# Side-chain replacements in a minibinder against a MOSC domain protein

The target is a MOSC domain-containing protein from Chloroflexota.

Target sequence: MPEGTVVLIYISPARGEPTVGVDQVHVIPGKGIQGDRYFSEQGKDGEGYRPDRQLTLIESEAIDAIRQEDSIPIFPADTRRNIITRGIRLNDLVGCDFFIGKIRVHGIRLCEPCNYLASRTHPQIITSMADRGGLRAEILSDGTISINDIITIAD

The site spans a loop running from the target's Gly16 to Asp23, strand residues around Leu8, a stretch containing Pro73, Phe75 and Asp78, and a helix bearing Leu117 and Arg120. The starting design, a 92-residue minibinder, faces it with its first two helices and serves as the initial lead.

Starting sequence: DAIQARIAAMREEFEYLKAQAGKEKSPSERKFFDYQMKSLTARIRSILKSPGLLSQADFEFLKEMLEFFIENSKADTSAAREVLAEVERLQQ

Folding the sequences together gives this model.
């Protein structure tokens, strides 16, 4: 079975502001990533459960391809995804449970292209990121995700 | 280790930004260039939360990036100046 690796981790402290790189994050089912701006939004009165805002991942290979093949100067932090991966095809994880280190997660759906990047500087990024813009996942266990954690498919 | 992987990612982006500094930019290209320098500044601040993991060479590199941002940004550089002062303090 293919194994992936967590290469970099980012959190988004506020809408429109740059993401911040970290060595590790604490994740909580139903809430998301501690310190991320979406963390306090889950399960609020009147809003319903929104698991697709808990965790996002993108392949470092996709970022490199966008930059090298399509000449769009985007780097990991610019994608505004939480987990940068290597060595695993995230598109294959839609509808699947998988592990990031010891943390069980469920792949929900692919990320749409980033509106910030699409609307301002490089509108071609919408086409370039089609089907390689990343994965939205639900967190199923409490704990820590760290750089260098191994990503494995659950049976 | 995790800190060195984060520094390596910043170095790759910084080398790109240095190559772009002297080039003419449209208004939106300028805005994205300034955003990327602001983003690197925020990531440097994050790295400084673990200063014991940084070598003297790492501190010199962080200063190099911040000095570049101060000289090349058309946006507000107050955060970069604040972080530069913190790097200098911690390096001592």
């Amino acid at each position: 079975m293919p194994e992936g690796t967590v290469v970099l981790i980012y959190i988004s402290p506020a809408r429109g502001e740059p993401t911040v790189g970290v060595d590790q994050v604490h994740v909580i089912p139903g809430k998301g990533i501690q310190g991320d701006r979406y963390f306090s939004e889950q399960g609020k009165d009147g809003e319903g459960y929104r698991p697709d805002r808990q965790l996002t991942l993108i392949e470092s290979e996709a970022i490199d391809a966008i930059r090298q093949e399509d000449s769009i100067p985007i780097f990991p932090a610019d994608t505004r995804r939480n987990i940068i991966t290597r060595g695993i095809r995230l598109n294959d994880l839609v509808g699947c449970d998988f592990f990031i280190g010891k943390i069980r997660v469920h792949g929900i759906r692919l990320c749409e292209p980033c509106n910030y990047l699409a609307s301002r500087t490089h509108p071609q990024i919408i086409t370039s990121m089609a089907d390689r813009g990343g994965l939205r996942a639900e967190i199923l266990s409490d704990g820590t995700i760290s750089i260098n954690d191994i990503i494995t498919i659950a049976d | 280790d995790a800190i060195q992987a984060r520094i390596a990612a910043m170095r790759e982006e910084f080398e790109y930004l240095k190559a772009q500094a002297g080039k003419e930019k449209s208004p939106s290209e300028r805005k994205f260039f300034d955003y990327q320098m602001k983003s690197l500044t925020a990531r440097i601040r994050s790295i400084l939360k673990s200063p014991g993991l940084l070598s003297q060479a790492d501190f010199e590199f962080l200063k190099e990036m911040l000095e570049f941002f101060i000289e090349n940004s058309k946006a507000d550089t107050s955060a970069a100046r604040e972080v530069l002062a913190e790097v200098e303090r911690l390096q001592q």

All structures and binding effects described here are computed, not measured. Every replacement is made in the binder, and each variant is built on and compared with the current lead.

## 1. Position 3

With valine in place of Ile3, predicted affinity toward the target rises. In helix 1, isoleucine packs against the target's Asp23, whereas the shorter valine only grazes it. The binder's Phe32 also loses contact with the target's His122. These changes do not explain the gain, but the variant becomes the current lead.

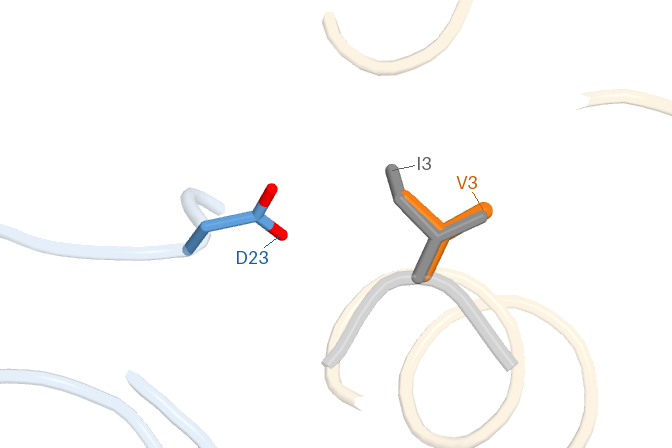
Valine (orange) in place of the binder's Ile3 (gray), beside the target's Asp23 (blue). Only one of the repeated predictions is pictured each time, with dashes for its possible hydrogen bonds; some don't hold up in repeat predictions, and the text doesn't count them.

## 2. Positions 13, 43 and 53

With leucine in place of Glu13, glutamine in place of Arg43 and lysine in place of Leu53, the modelled association improves. In helix 1, leucine keeps the packing on the target's Phe75 while removing a negative charge near its Asp78. In helix 2, Arg43 rests on the target's Val20 and Ala77; glutamine instead packs on Tyr10 and Val20 and hydrogen-bonds to the backbone of Thr19 and Gly21. Lys53, in a binder loop, forms a salt bridge with the target's Asp23 where leucine had no stable contact.

Each change is chemically plausible, but this variant cannot separate them. All three are carried forward.

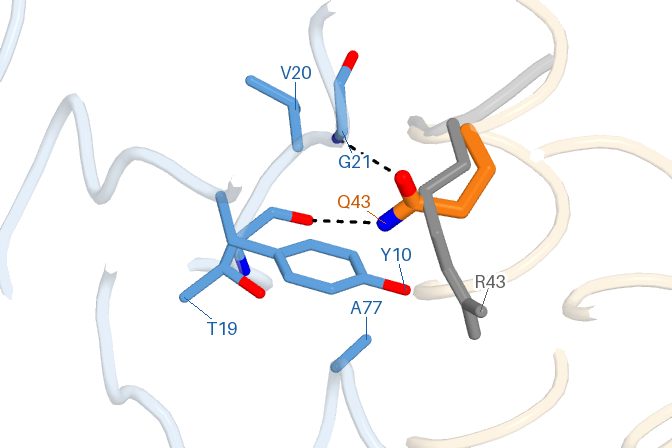
Glutamine in place of the binder's Arg43, with the target's Tyr10, Thr19, Val20, Gly21 and Ala77.

## 3. Positions 5, 30, 82 and 87

This variant has glutamine in place of both Ala5 and Arg30, and alanine in place of both Glu82 and Val87. Predicted affinity improves. Ala5 in helix 1 only brushes the target's Val7 and Leu8, while the longer, polar glutamine hydrogen-bonds to the Val7 backbone and to Asn148. The other three positions make no lasting target contact before or after. Gln5 is thus the most visible candidate for the gain, though it is not tested alone. All four replacements enter the current lead.

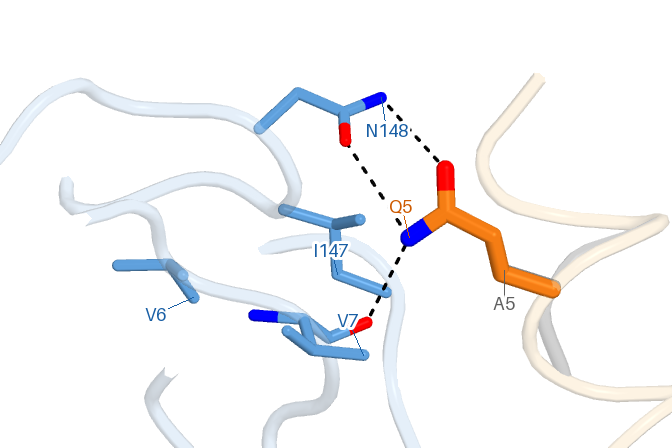
Glutamine in place of the binder's Ala5, with the target's Val6, Val7, Ile147 and Asn148.

## 4. Position 16

The variant with phenylalanine in place of Tyr16 is predicted to bind about as tightly as the current lead. Either ring packs from helix 1 onto the target's Pro73 and Phe75, and the binder's Ser28 gains contact with the target's Arg120. The tyrosine hydroxyl appears dispensable on this nonpolar patch. The replacement is not adopted.

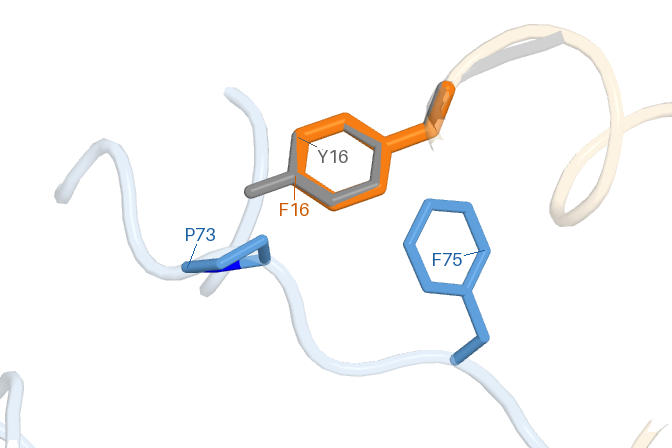
Phenylalanine in place of the binder's Tyr16, with the target's Pro73 and Phe75.

## 5. Positions 6, 31, 32 and 36

With leucine in place of Arg6, aspartate in place of Lys31, and isoleucine in place of both Phe32 and Gln36, the variant ranks far below the current lead for predicted binding. No reliable pose emerges, so only the old contacts can be described.

Arg6 in helix 1 packs on the target's Leu8, Val22 and Ile147, hydrogen-bonds to the Gly21 backbone and pairs with Asp23. Gln36 in helix 2 hydrogen-bonds to the target's Asp78 and Pro73 backbone. Nonpolar side chains cannot reproduce these polar interactions, which may account for the loss. Phe32, which lies on the target's Leu117 and Ala118, and Lys31, which skims Leu117, change too, so the cause remains open. The current lead stands.

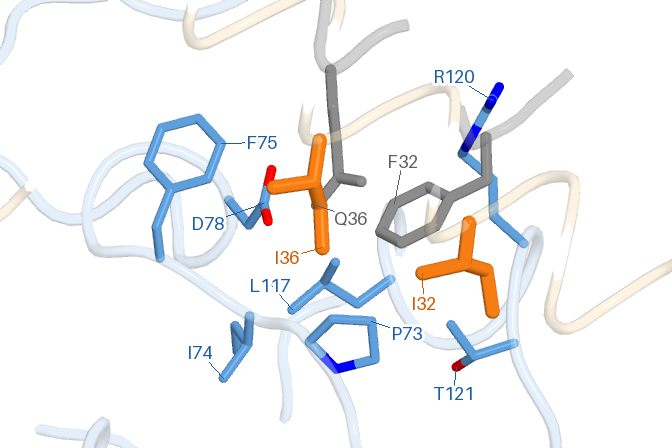
Isoleucine in place of the binder's Phe32 and Gln36, with the target's Pro73, Phe75, Asp78, Leu117, Arg120 and Thr121.

## 6. Position 32

With glutamate in place of Phe32, predicted affinity shows no clear gain or loss. Ring packing on the target's Leu117 and Ala118 gives way to a salt bridge with Arg120 and contact with Thr121. The binder's Tyr35 exchanges its contacts with the target's Arg80 and Leu117 for packing on Arg120, and the binder's Gln36 loses its bond to the Pro73 backbone. The new charge pair may offset these losses. The lead keeps phenylalanine.

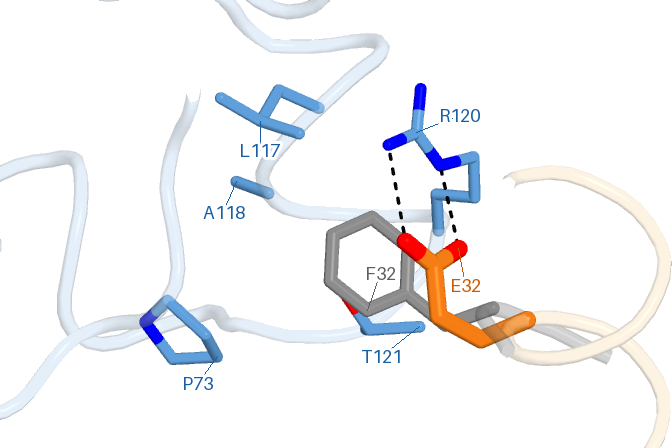
Glutamate in place of the binder's Phe32, with the target's Pro73, Leu117, Ala118, Arg120 and Thr121.

## 7. Positions 13, 32 and 45

With methionine in place of Leu13, arginine in place of Phe32 and glutamine in place of Arg45, the modelled association holds. Methionine preserves the packing on the target's Phe75, and position 45 has no stable target contact either way. Arg32 lies along the target's Pro73, Ala118 and Thr121, hydrogen-bonding to Thr121 and the Pro73 backbone. These bonds may compensate for the binder's Gln43 losing its backbone bonds and its contact with the target's Tyr10. Nothing is carried forward.

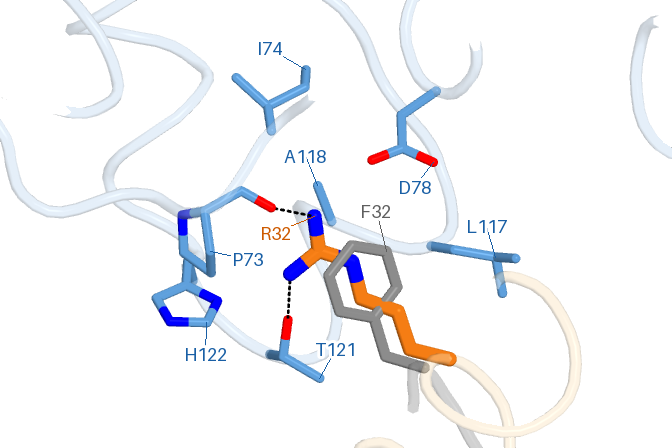
Arginine in place of the binder's Phe32, with the target's Pro73, Leu117, Ala118 and Thr121.

## 8. Position 16

This variant has tryptophan in place of Tyr16. Predicted affinity is maintained. The larger ring covers the same target residues, Pro73 and Phe75. The binder's Phe32 gains contact with that proline, while its Gln36 loses the hydrogen bond to it. Extra aromatic surface seems to bring no net benefit, and tyrosine stays.

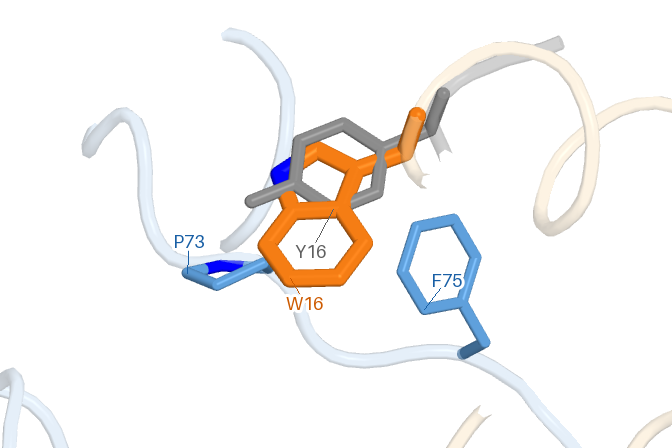
Tryptophan in place of the binder's Tyr16, with the target's Pro73 and Phe75.

## 9. Positions 12, 35 and 43

The variant with aspartate in place of Glu12, methionine in place of Tyr35 and glycine in place of Gln43 is predicted to bind far less tightly than the current lead. It also adopts a different pose. In the lead, Glu12 pairs with the target's Arg67 and packs on Phe75, despite the like charge of nearby Asp64. Tyr35 packs on the target's Pro18 and Leu117 and hydrogen-bonds to Arg80.

Now Asp12 has no stable partner, Met35 lies on the target's Leu110 and Asp131, and Gly43 makes a backbone hydrogen bond with the target's Val94. Losing polar anchors on both helices together probably destabilizes the original placement. The variant is dropped.

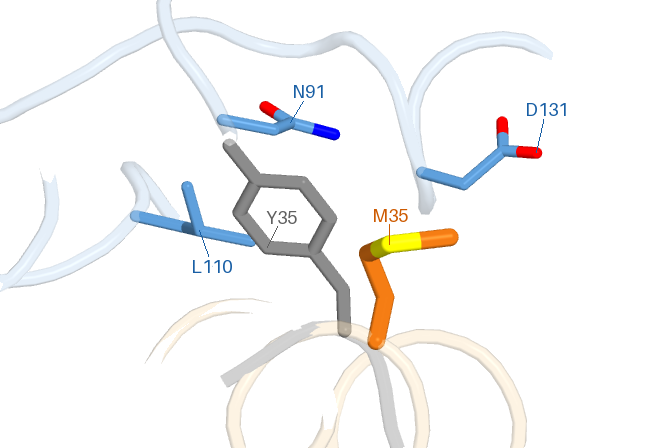
Methionine in place of the binder's Tyr35, with the old binder laid onto the new pose near the target's Asn91, Leu110 and Asp131.

## 10. Position 43

With arginine in place of Gln43, restoring the starting residue, the variant ranks below the current lead for predicted binding. Arginine packs on the target's Ala77 and gives up glutamine's contacts with Tyr10, Val20 and the backbone of Thr19 and Gly21. A shorter amide, able to both donate and accept hydrogen bonds, seems better matched to this exposed backbone. The reversal isolates a benefit of Gln43, which is retained.

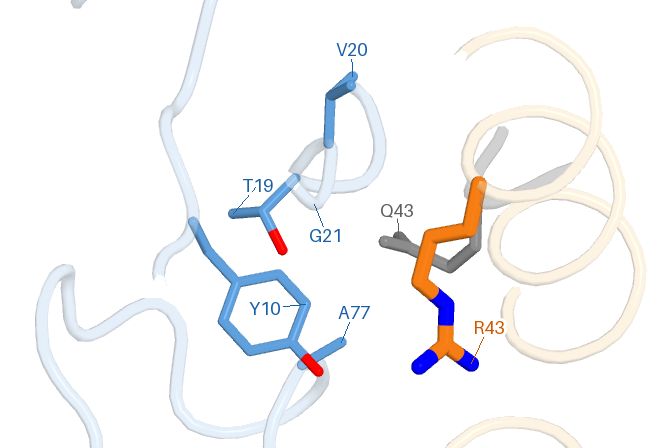
Arginine in place of the binder's Gln43, with the target's Tyr10, Thr19, Val20, Gly21 and Ala77.

## 11. Positions 16, 29 and 32

With glutamate in place of Tyr16, glutamine in place of Glu29 and leucine in place of Phe32, predicted affinity is essentially unchanged. Glu16 still packs on the target's Pro73 and Phe75, and Gln29 in helix 2 keeps the contact with its Thr121. Leu32 only grazes the target's Pro73, Leu117 and Thr121. Neither aromatic ring appears essential in this combination. The lead is unchanged.

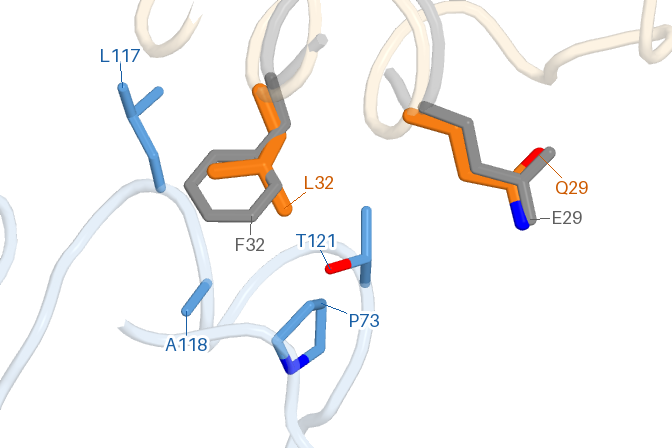
Leucine in place of the binder's Phe32 and glutamine in place of its Glu29, with the target's Pro73, Leu117, Ala118 and Thr121.

## 12. Positions 1, 3, 31 and 39

With asparagine in place of both Asp1 and Val3, arginine in place of Lys31 and valine in place of Ser39, the modelled association deteriorates. Position 1 loses a faint contact with the target's Asn148, position 3 still skims Asp23, and position 31 shifts its light contact from Leu117 to the like-charged Arg120. Val39 packs on the target's Pro18 as serine does.

The clearest loss is indirect: the salt bridge between the binder's Lys38 and the target's Glu17 disappears. It may contribute, but cannot be traced to one replacement. None is kept.

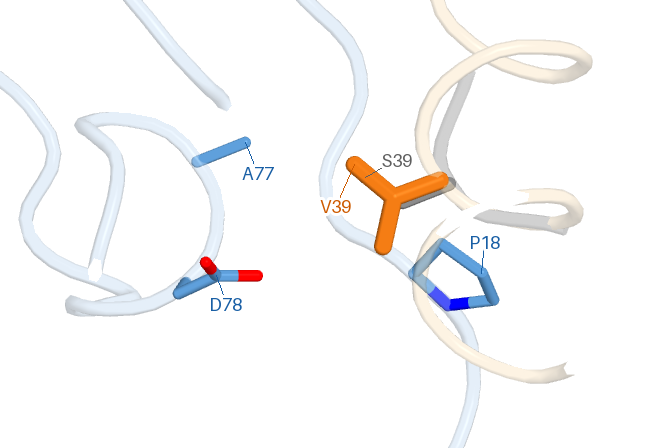
Valine in place of the binder's Ser39, with the target's Pro18, Ala77 and Asp78.

## 13. Positions 13, 16, 28 and 35

This variant has arginine in place of Leu13, histidine in place of Tyr16, asparagine in place of Ser28 and arginine in place of Tyr35. Predicted affinity worsens. Arg13 adds a salt bridge to the target's Asp78 while staying on Phe75, His16 keeps the tyrosine's packing partners, and Asn28 loses marginal contacts with the target's Arg120 and Thr121.

Arg35 abandons the target's Pro18, Leu117 and Arg80, bonding to the Ser119 backbone and lying against the positively charged Arg120. The binder's Phe32 shifts toward the target's Pro73 and Thr121, and its Lys38 again loses the Glu17 salt bridge. Repulsion and lost packing plausibly outweigh the new charge pair. The current lead remains.

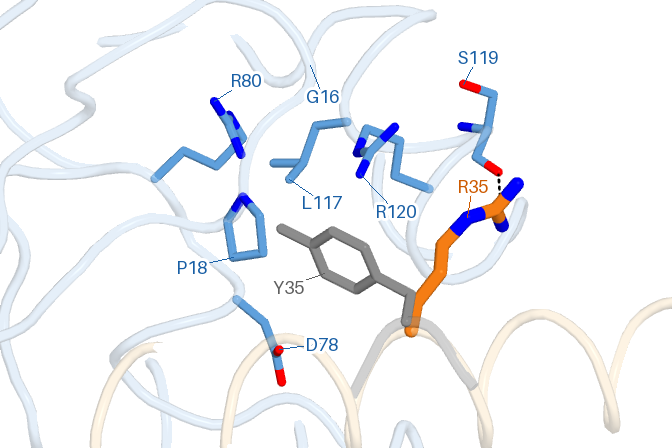
Arginine in place of the binder's Tyr35, with the target's Pro18, Arg80, Leu117, Ser119 and Arg120.

## 14. Position 46

The variant with leucine in place of Ser46 is predicted to bind less tightly than the current lead. Serine in helix 2 hydrogen-bonds to the backbone of the target's Gly21; leucine cannot, and packs on Val20 instead. One helical turn away, the binder's Gln43 loses its backbone bonds and its contact with the target's Tyr10. A bulky side chain may hold the helix away from this loop. Serine is kept.

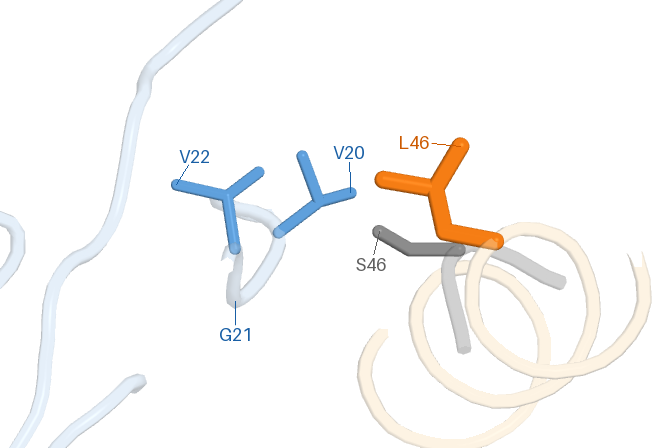
Leucine in place of the binder's Ser46, with the target's Val20, Gly21 and Val22.

## 15. Positions 16, 42 and 46

With leucine in place of Tyr16, glycine in place of Ala42 and glutamate in place of Ser46, the variant ranks below the current lead for predicted binding. Leu16 touches the target's Pro73 but not Phe75. Gly42 in helix 2 retains only a light contact with the target's Val20, losing those with Pro18 and Thr19. Glu46 packs on the target's Val22 without bonding to Gly21, and the binder's Gln43 loses the same contacts as in variant 14. This fits a size limit at position 46, although the other replacements may contribute. The variant is set aside.

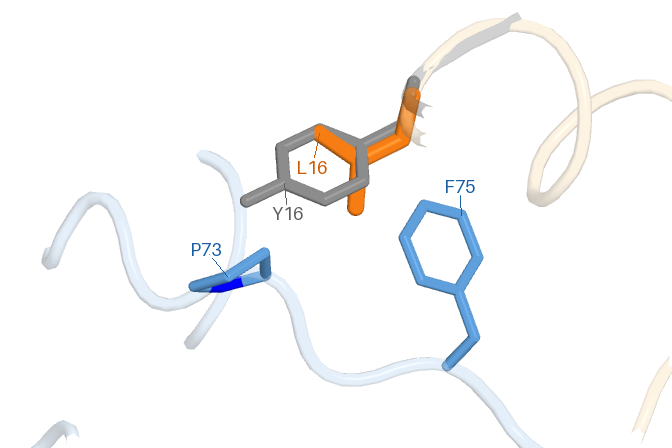
Leucine in place of the binder's Tyr16, with the target's Pro73 and Phe75.

## 16. Positions 12, 13, 36 and 46

With valine in place of Glu12, methionine in place of Leu13, alanine in place of Gln36 and phenylalanine in place of Ser46, predicted affinity falls. Val12 and Met13 both pack on the target's Phe75, but the salt bridge to its Arg67 is gone. Ala36 no longer reaches the target's Pro73 or Asp78, and Phe46 trades the Gly21 bond for packing on Val20. The binder's Tyr35 also loses its bond to the target's Arg80. Nonpolar contact apparently does not make up for these polar interactions, and the lead is retained.

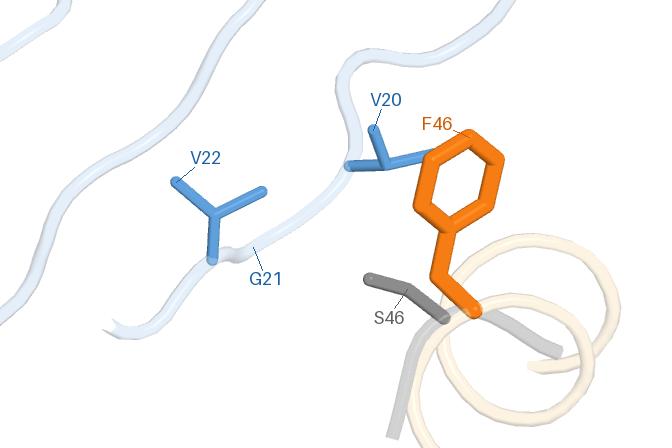
Phenylalanine in place of the binder's Ser46, with the target's Val20, Gly21 and Val22.

## 17. Positions 12, 28 and 32

With arginine in place of both Glu12 and Ser28, and leucine in place of Phe32, the modelled association deteriorates sharply. The binder moves to another surface of the target, where Arg12 pairs with Asp131, Arg28 pairs with Glu138 and packs on Leu140, and Leu32 rests on Pro51, His106 and Ile108.

Leu32 is tolerated in variant 11, which casts suspicion on the arginines. In the original pose they would sit near the target's Arg67 and Arg120, so repulsion is a reasonable inference. The variant is not adopted.

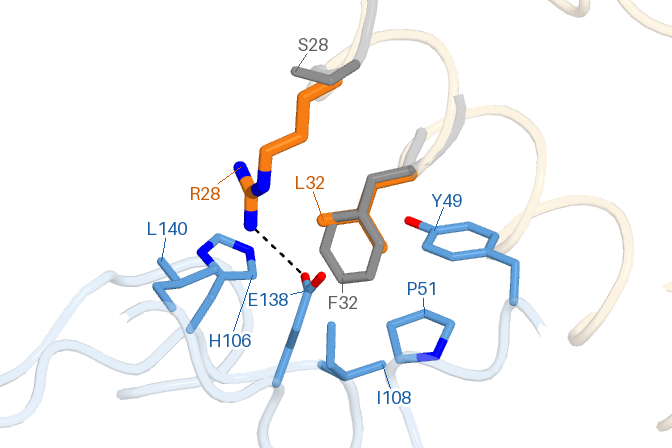
Leucine in place of the binder's Phe32 and arginine in place of its Ser28, with the old binder laid onto the new pose near the target's Pro51, His106, Ile108, Glu138 and Leu140.

## Final design

The best design overall is variant 3, which differs from the start by Val3, Gln5, Leu13, Gln30, Gln43, Lys53, Ala82 and Ala87. Its predicted binding is far better than that of the starting design, and its interface is modelled with confidence.

Final sequence: DAVQQRIAAMRELFEYLKAQAGKEKSPSEQKFFDYQMKSLTAQIRSILKSPGKLSQADFEFLKEMLEFFIENSKADTSAARAVLAEAERLQQ

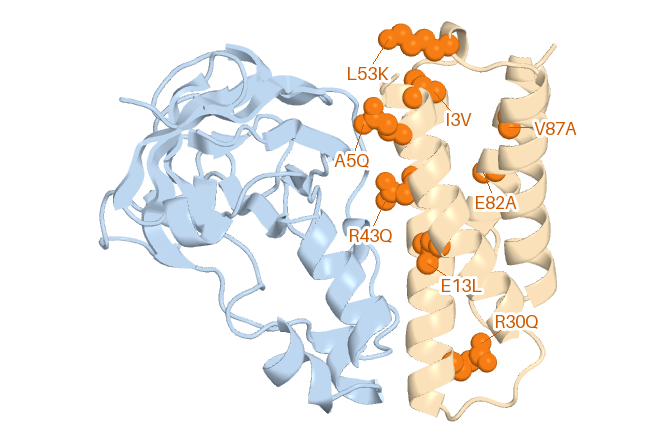
The final complex, with the target in pale blue, the binder in pale orange and side chains that differ from the start as orange spheres.

## What the predictions favor

The clearest preference is for compact polar side chains facing the backbone of the target's Thr19 to Gly21. Glutamine at binder position 43 and serine at 46 are each supported by a single replacement, although variant 7 suggests that the Gln43 bonds can be compensated. Valine is also preferred to isoleucine at position 3, for no evident structural reason.

Evidence for the other positions comes from combined replacements. On helix 1, the predictions favor Gln5 against the target's Val7 and Asn148, Arg6 against its Asp23, Glu12 against its Arg67, and leucine or methionine at 13 on its Phe75. On helix 2, they favor Tyr35 between the target's Pro18 and Arg80, Gln36 toward its Asp78, and Lys38 paired with its Glu17. Binder positions 16 and 32 are permissive, accepting aromatic and some charged side chains with little predicted change.

The predictions argue against arginine at 43, bulk at 46 and stripping out several polar anchors at once. Less certainly, they disfavor added positive charge at binder positions 12, 28 and 35, near the target's Arg67 and Arg120.